Researcher: This site, on a PAS fold-4 domain-containing protein from Actinokineospora, mixes hydrophobic side chains with charged ones. How can a minibinder cover the first kind without burying the second unpaired?

The target is: MTGFSGGGVLEALTCFEQATVVLALCDGPDLVVRTVNAAGRAALGDDLVGGPLPVEGHAEGVAGVLAGADEYRAEGVRVGAATVDAVFRPVRNRDGGVTGVTFEGRLRG

The starting binder is: SELENFPEEEIREVEEVMAENPKIVEQLIKMYKRDPLAFDIMFDIKYKKYKNDPEIQKILRIIRELVIKEAKQ

The two are predicted to dock like this:
Amino acid sequence: MTGFSGGGVLEALTCFEQATVVLALCDGPDLVVRTVNAAGRAALGDDLVGGPLPVEGHAEGVAGVLAGADEYRAEGVRVGAATVDAVFRPVRNRDGGVTGVTFEGRLRG
Amino acid sequence: SELENFPEEEIREVEEVMAENPKIVEQLIKMYKRDPLAFDIMFDIKYKKYKNDPEIQKILRIIRELVIKEAKQ
Repeated sequence: MTGFSGGGVLEALTCFEQATVVLALCDGPDLVVRTVNAAGRAALGDDLVGGPLPVEGHAEGVAGVLAGADEYRAEGVRVGAATVDAVFRPVRNRDGGVTGVTFEGRLRG
Repeated sequence: SELENFPEEEIREVEEVMAENPKIVEQLIKMYKRDPLAFDIMFDIKYKKYKNDPEIQKILRIIRELVIKEAKQ
């Protein structure tokens, strides 16, 4: 019943808005962006929501996640003008069906 | 709200850190207001990321409730 560890609250708060990590929630197989963090808006543009995440290549890996794989990791993924080390993970509905992906891209540089 | 499920001391600790980080809090409030469903999905993903850290999971739940509370004011 004592207080939290000194870094835990800050870590939990800041995990959504890291300057070098793009986070996006994408719907469906076309990866239509539903929300994106500030790093993604800075790196990829302010008008990303509502359009496809501009991933070049990696269609087979992403399709694996959409078919139920727990993740797809790749280095050097081109996303628009940026290059990231990426992780794609499934978004699941209540029945376990995959409705989209999360994208986490660590910016190089 | 689900804040009644947590000790007041723990809520106050989260509130103090949130008060020290207003830009992040404002962005979370904007996320909720833009799309509450996407907001909840992003939190659920973070709960999964931290599945082996029950302290961070609790903190995330408190942050969620405080953000929703502030967004509704």

Modeller: All structures and binding outcomes here are computed, and none is measured. Initially, binder helices 1 and 4 cover the target from F4 to L13, helix 2 reaches target F16, and helix 3 extends over its strands. Each trial swaps binder residues in the template, the best design so far.

Researcher: Take V14->Y + Q27->R + I59->V. V14 touches target V9, Q27 grazes target E17 and R41, and I59 meets target F4, G8, V9 and A12.

Modeller: The predicted effect is negative. No reliable pose emerges, so crowding by tyrosine or a gap left by valine is only a guess.

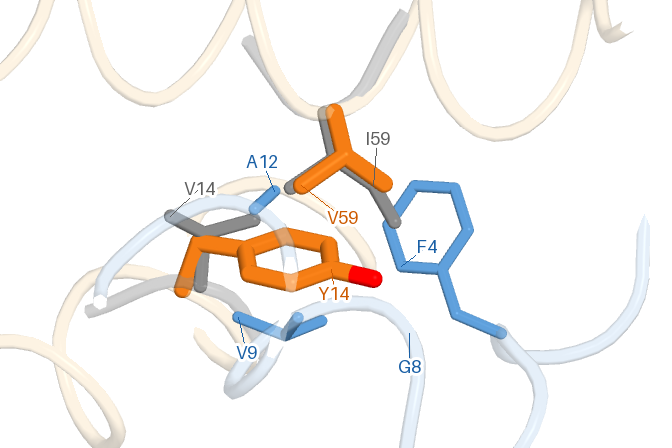
I59->V and V14->Y overlaid on the earlier pose near target F4, G8, V9 and A12, with old side chains gray, new ones orange and target residues blue. Dashes in these pictures mark polar contacts in a single prediction; some don't hold up in repeat predictions, and the text doesn't count them.

Researcher: What about Q27->N + K72->N? Q27, on helix 2, skims target E17 and R41, while K72 has no steady partner.

Modeller: A large predicted gain makes this the template. N27 rests against target E17 and hydrogen-bonds to target R41, while N72 stays free. The shorter neutral amide probably fits between those opposite charges, though its effect is not isolated.

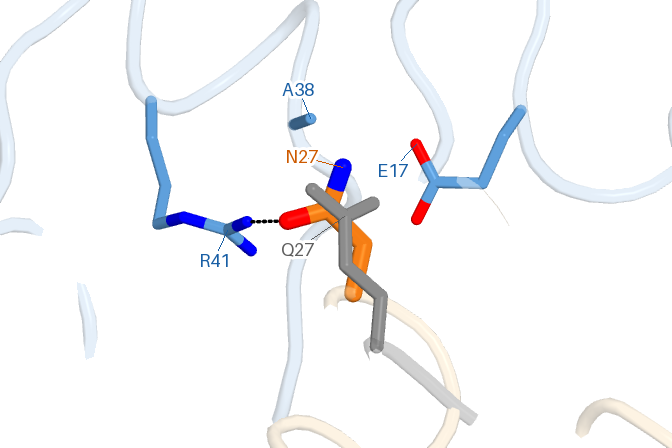
Q27->N beside target E17, A38 and R41.

Researcher: And K48->H + E70->L, on helices 3 and 4? Neither original residue holds a target contact.

Modeller: This is expected to reduce affinity greatly. Neither replacement engages the target, and binder K46 gains target L23, so the contacts do not explain it.

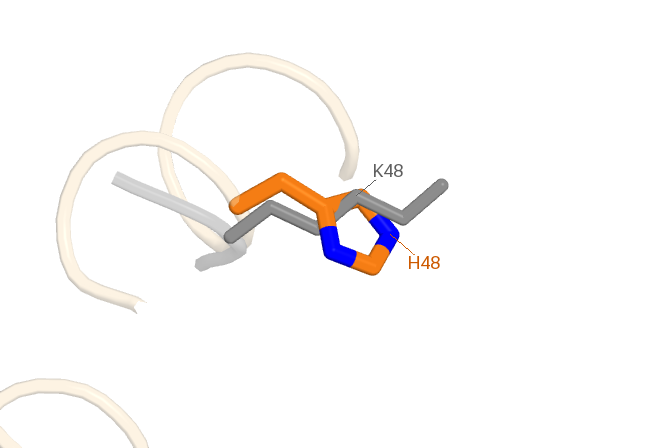
K48->H, with no target residue close enough to draw.

Researcher: In N27->H + A38->H, N27 starts against target E17 and R41, and binder A38 against target R34 and T35.

Modeller: The predicted loss is large, with no dependable pose. Either ring may be too bulky for its space.

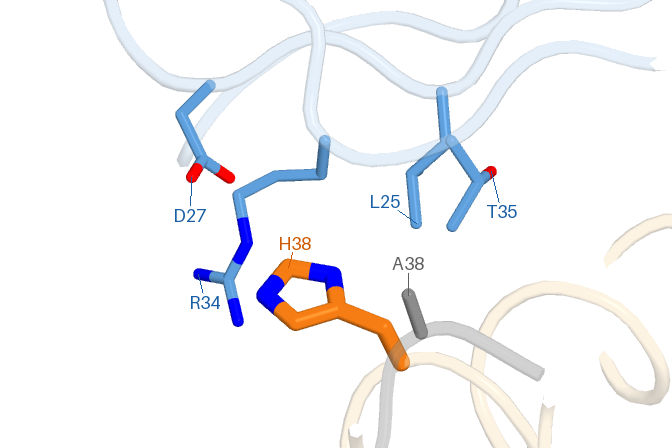
A38->H near target L25, D27, R34 and T35.

Researcher: How does V14->M + L60->Y fare? V14 meets target V9, and L60, on helix 4, meets target A12 and F16.

Modeller: The predicted effect is strongly negative. The binder's placement is uncertain, but larger side chains could overfill this hydrophobic seam.

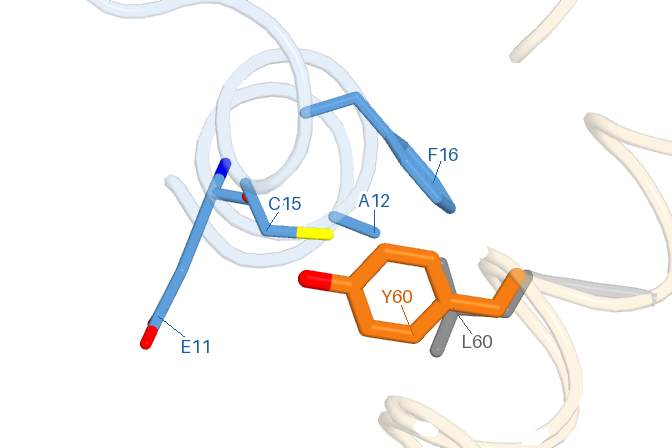
L60->Y overlaid on the earlier pose near target E11, A12, C15 and F16.

Researcher: Consider A38->M + I63->L. Binder A38 lies against target R34 and T35, and I63 against target A12 and L13.

Modeller: That brings a large predicted loss. M38 reaches target L23, T35, V36 and N37, and L63 meets target L13 and F16. However, binder N27 loses both partners and M18 leaves target L13, suggesting that the new packing displaces useful contacts.

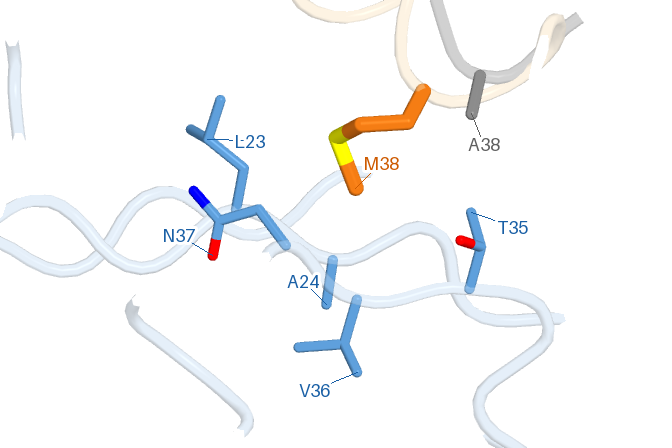
A38->M near target L23, T35, V36 and N37, with the old binder overlaid on the new pose.

Researcher: What of N27->D + I63->Y? N27 contacts target E17 and R41, and I63 covers target A12 and L13.

Modeller: Affinity is expected to fall sharply, and no pose is trustworthy. Aspartate might repel target E17, and tyrosine might crowd the target helix.

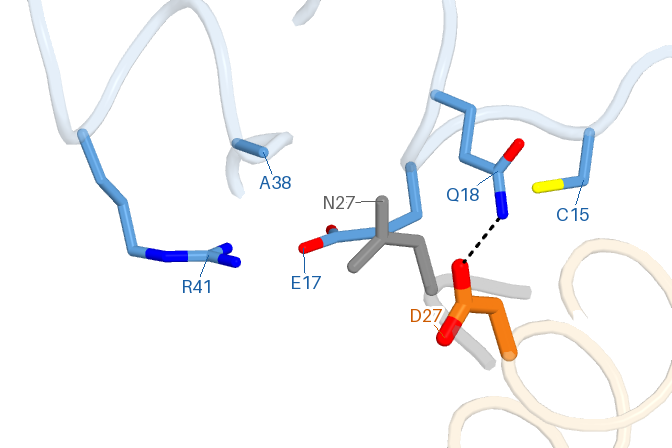
N27->D near target E17, Q18 and R41.

Researcher: Take N21->V + L37->K + L60->V. Loop residue N21 touches target L13, L37 brushes target R34, and L60 meets target A12 and F16.

Modeller: A large loss is predicted, and the binder sits differently. V21 meets target L13 and F16, K37 has no steady partner, and V60 only grazes target L10. Shrinking position 60 may undermine packing, while lysine may repel target R34.

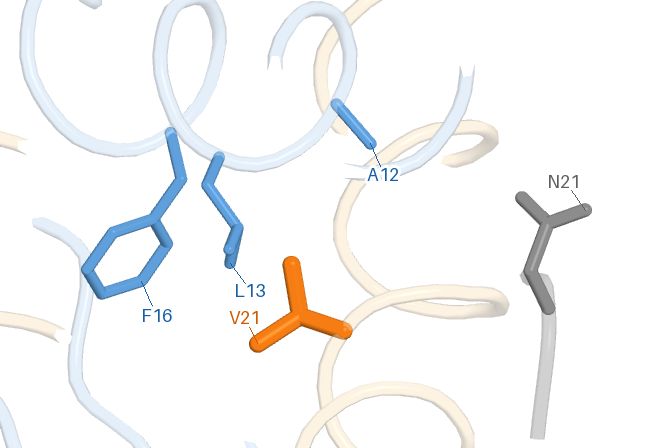
N21->V near target A12, L13 and F16, with the old binder overlaid on the new pose.

Researcher: And N27->D + K46->N + L60->M? N27 bonds to target R41, and L60 touches target A12 and F16. K46, on helix 3, lies along target C15 and F16, hydrogen-bonding to the former's backbone.

Modeller: These are expected to reduce affinity substantially. D27 hardly reaches target R41, N46 keeps the packing without the hydrogen bond, and M60 adds target C15. Losing the hydrogen bonds plausibly outweighs the added contacts.

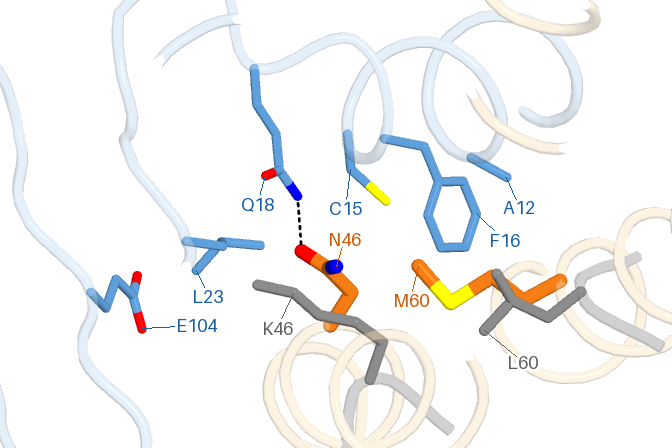
K46->N and L60->M near target A12, C15, F16 and L23.

Researcher: What happens with K33->R + K49->E + Y50->F? Neither lysine has a steady contact, and Y50, on helix 3, hydrogen-bonds to target E11.

Modeller: The predicted effect is positive, and all three enter the template. E49 forms a salt bridge with target R89, despite nearby target E104. F50 settles against target C15, and R33 stays free. The charge pair and hydrophobic packing may repay the hydrogen bonds lost at binder positions 50 and 46.

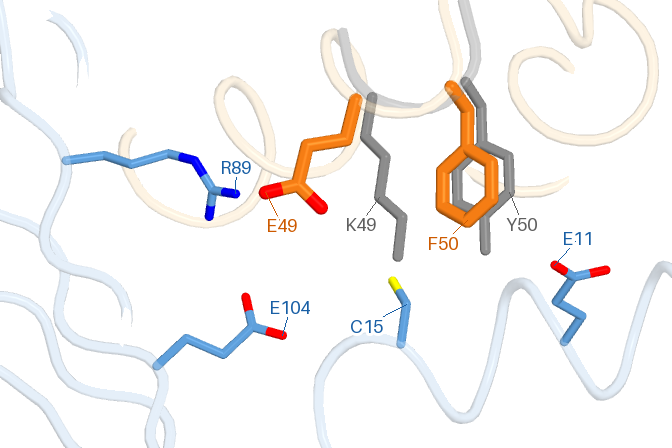
Y50->F and K49->E near target E11, C15, R89 and E104.

Researcher: In I24->Y + L28->M + D35->E, I24 touches target L13 and E17, L28 touches target F16, and loop residue D35 pairs with target R34.

Modeller: The predicted loss is large. Y24 adds target T14, M28 adds target L13, and E35 keeps the salt bridge, but binder N27 loses both partners. Extra bulk on helix 2 may push it away.

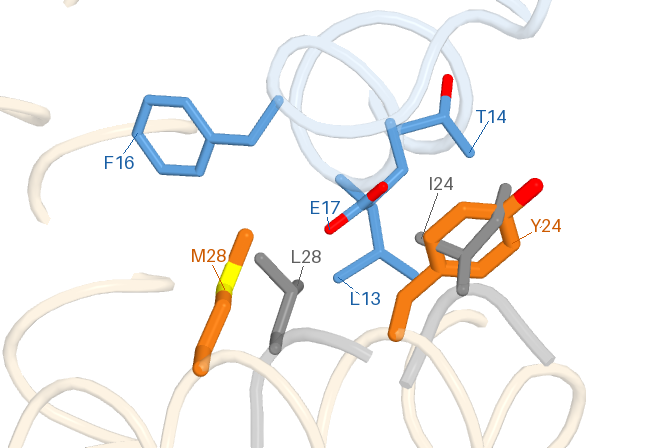
I24->Y and L28->M near target L13, T14, F16 and E17.

Researcher: How about E13->D + R34->K + I59->T? E13 hydrogen-bonds to target F4's backbone, binder R34 sits near target R41, and I59 covers target F4, G8, V9 and A12.

Modeller: This is expected to reduce affinity. D13 scarcely reaches target F4, K34 meets target V49, and T59 keeps only target V9 and A12. Shortening positions 13 and 59 probably loosens the hold on target F4.

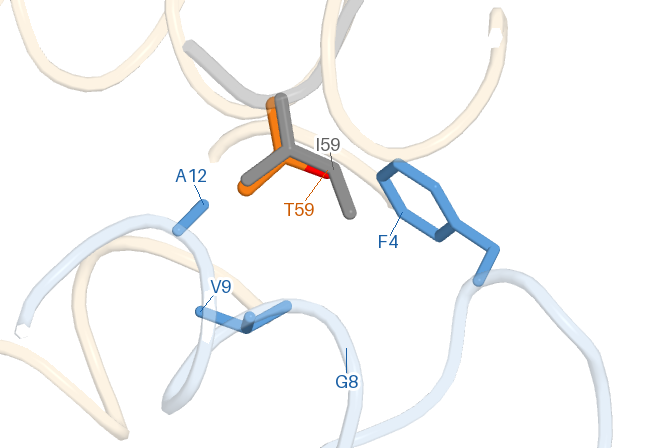
I59->T near target F4, G8, V9 and A12.

Researcher: And I24->N + I59->M? I24 rests on target L13 and E17, and I59 on that same patch around target V9.

Modeller: The predicted effect is strongly negative, without a credible pose. Polar asparagine and flexible methionine may poorly replace isoleucine's compact hydrophobic shape.

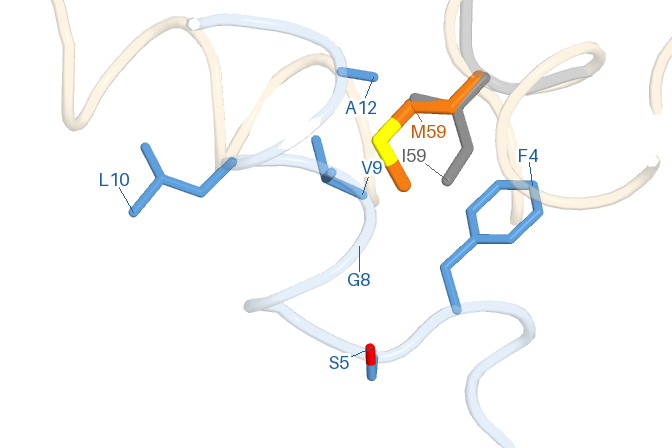
I59->M overlaid on the earlier pose near target F4, G8, V9 and A12.

Researcher: Consider V25->F + K46->S. V25 brushes target L13, while K46 now lines target C15, F16 and L23 and pairs with target E104.

Modeller: A large predicted loss follows, and the pose is unresolved. Serine probably cannot span lysine's contacts, and phenylalanine may crowd helix 2.

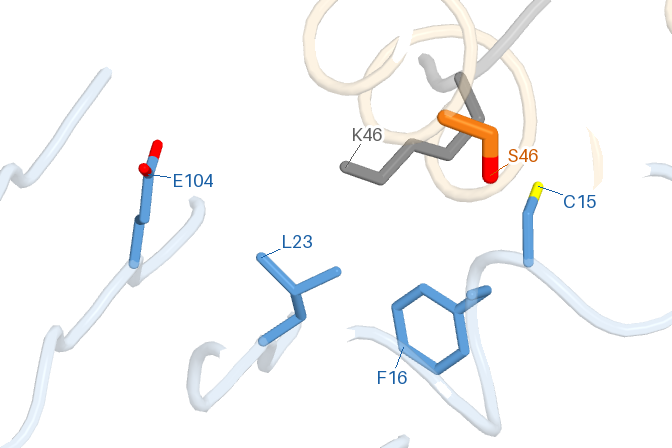
K46->S near target C15, F16, L23 and E104.

Researcher: What about E10->R + F43->L? E10, on helix 1, touches target F4, and F43, on helix 3, touches target F16.

Modeller: Affinity is expected to drop. Both contacts persist, and R10 adds target G3, but binder N27 loses its hydrogen bond and E13 and I56 lose some packing. The cost may therefore be indirect.

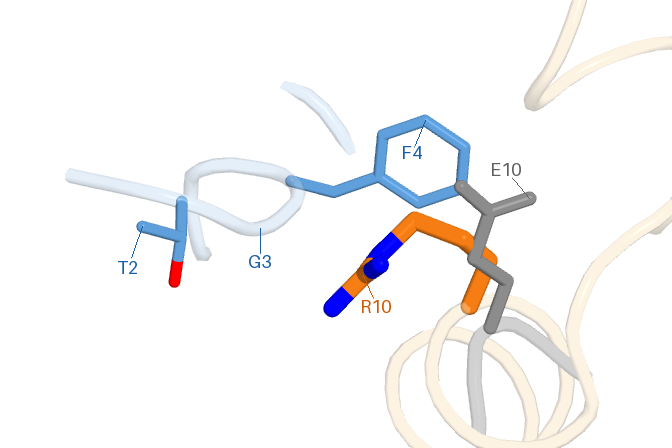
E10->R near target T2, G3 and F4.

Researcher: And L37->E + E70->L? L37, on helix 3, just reaches target R34, and E70 has no steady partner.

Modeller: This is expected to enhance affinity, and both join the template. E37 forms a salt bridge with target R34 alongside binder D35, the likely benefit. L70 makes no steady contact, and its presence here suggests that K48->H drove the earlier predicted loss, though the templates differ.

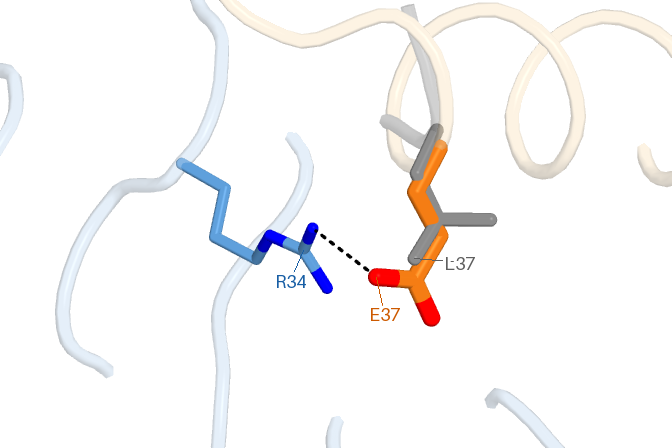
L37->E beside target R34.

Researcher: In M18->Y + N21->I, both original residues touch target L13, around the end of helix 1.

Modeller: The predicted loss is large, and no pose is reliable. Tyrosine may not fit, or the loop may need a backbone shape that asparagine adopts more readily than isoleucine.

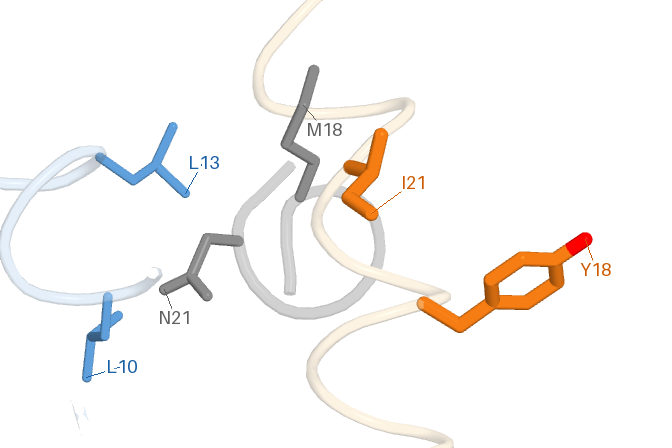
M18->Y and N21->I overlaid on the earlier pose near target L10 and L13.

Researcher: Take E13->F + E37->W. E13 touches target G3 and bonds to target F4's backbone, and E37 pairs with target R34.

Modeller: The predicted effect is negative. F13 spreads over target F4, S5, G6 and V9, and W37 leans on target R34. Aromatic packing apparently fails to replace the hydrogen bond and salt bridge.

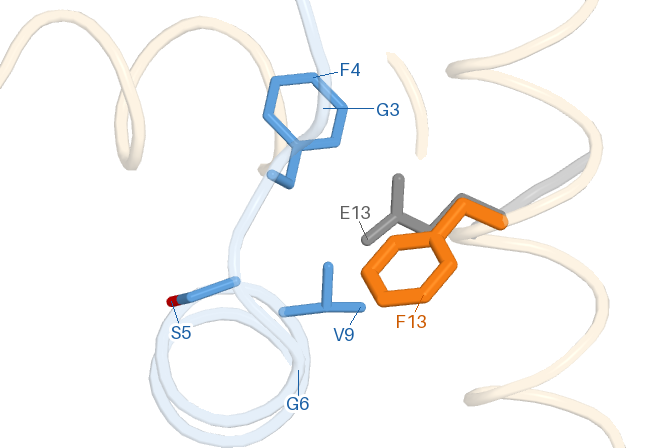
E13->F near target G3, F4, S5, G6 and V9.

Researcher: How does N27->D + K46->R fare? N27 contacts target E17 and R41, and K46 lies along target C15 and F16.

Modeller: It is expected to reduce affinity greatly. D27 loses the hydrogen bond and puts negative charge beside target E17, while R46 keeps only target C15. Repulsion is a plausible cause, consistent with every trial containing D27.

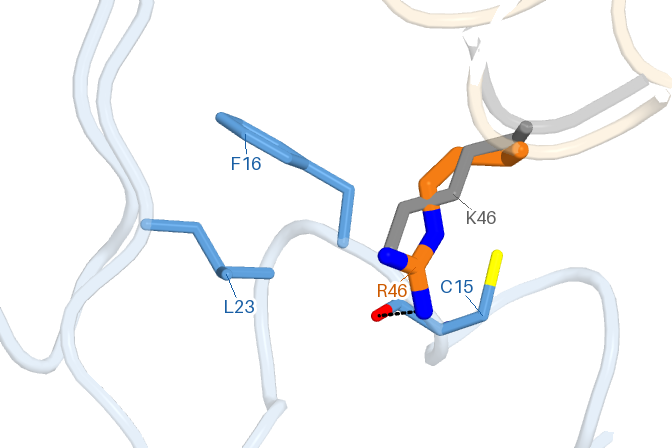
K46->R near target C15, F16 and L23.

Researcher: Which design is best overall?

Modeller: It carries Q27->N + K33->R + L37->E + K49->E + Y50->F + E70->L + K72->N, with a large predicted gain over the start and a confidently modelled interface.

Its sequence is: SELENFPEEEIREVEEVMAENPKIVENLIKMYRRDPEAFDIMFDIKYKEFKNDPEIQKILRIIRELVIKLANQ

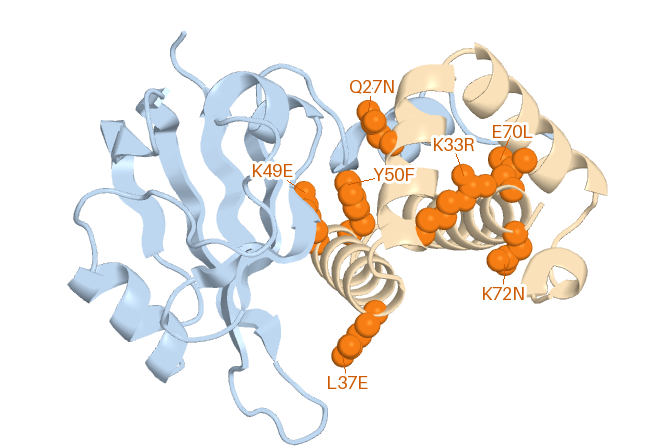
The final complex, with the target pale blue, the binder pale orange and side chains that differ from the start as orange spheres.

Researcher: What does this target want from a binder?

Modeller: The predictions favor closely fitted hydrophobic side chains along the target helix from V9 to F16: binder V14, V17, M18, I24, L28, F43, F50, I59, L60 and I63. Binder I41 and M42 cover the neighboring strand.

Around that core, they favor polar groups with the reach to meet a partner: E13 for target F4's backbone, neutral N27 between target E17 and R41, and acidic D35 and E37 for target R34. Lysine suits position 46, along target C15 and F16. E49 may help, though its salt bridge is absent from the final interface.

They disfavor acid beside target E17, extra bulk at binder positions 14, 24 and 38, and reshaping I59, L60 or I63. Added packing often accompanies a predicted loss when hydrogen bonds disappear with it. Because every trial combines swaps, each preference for a single position remains an inference.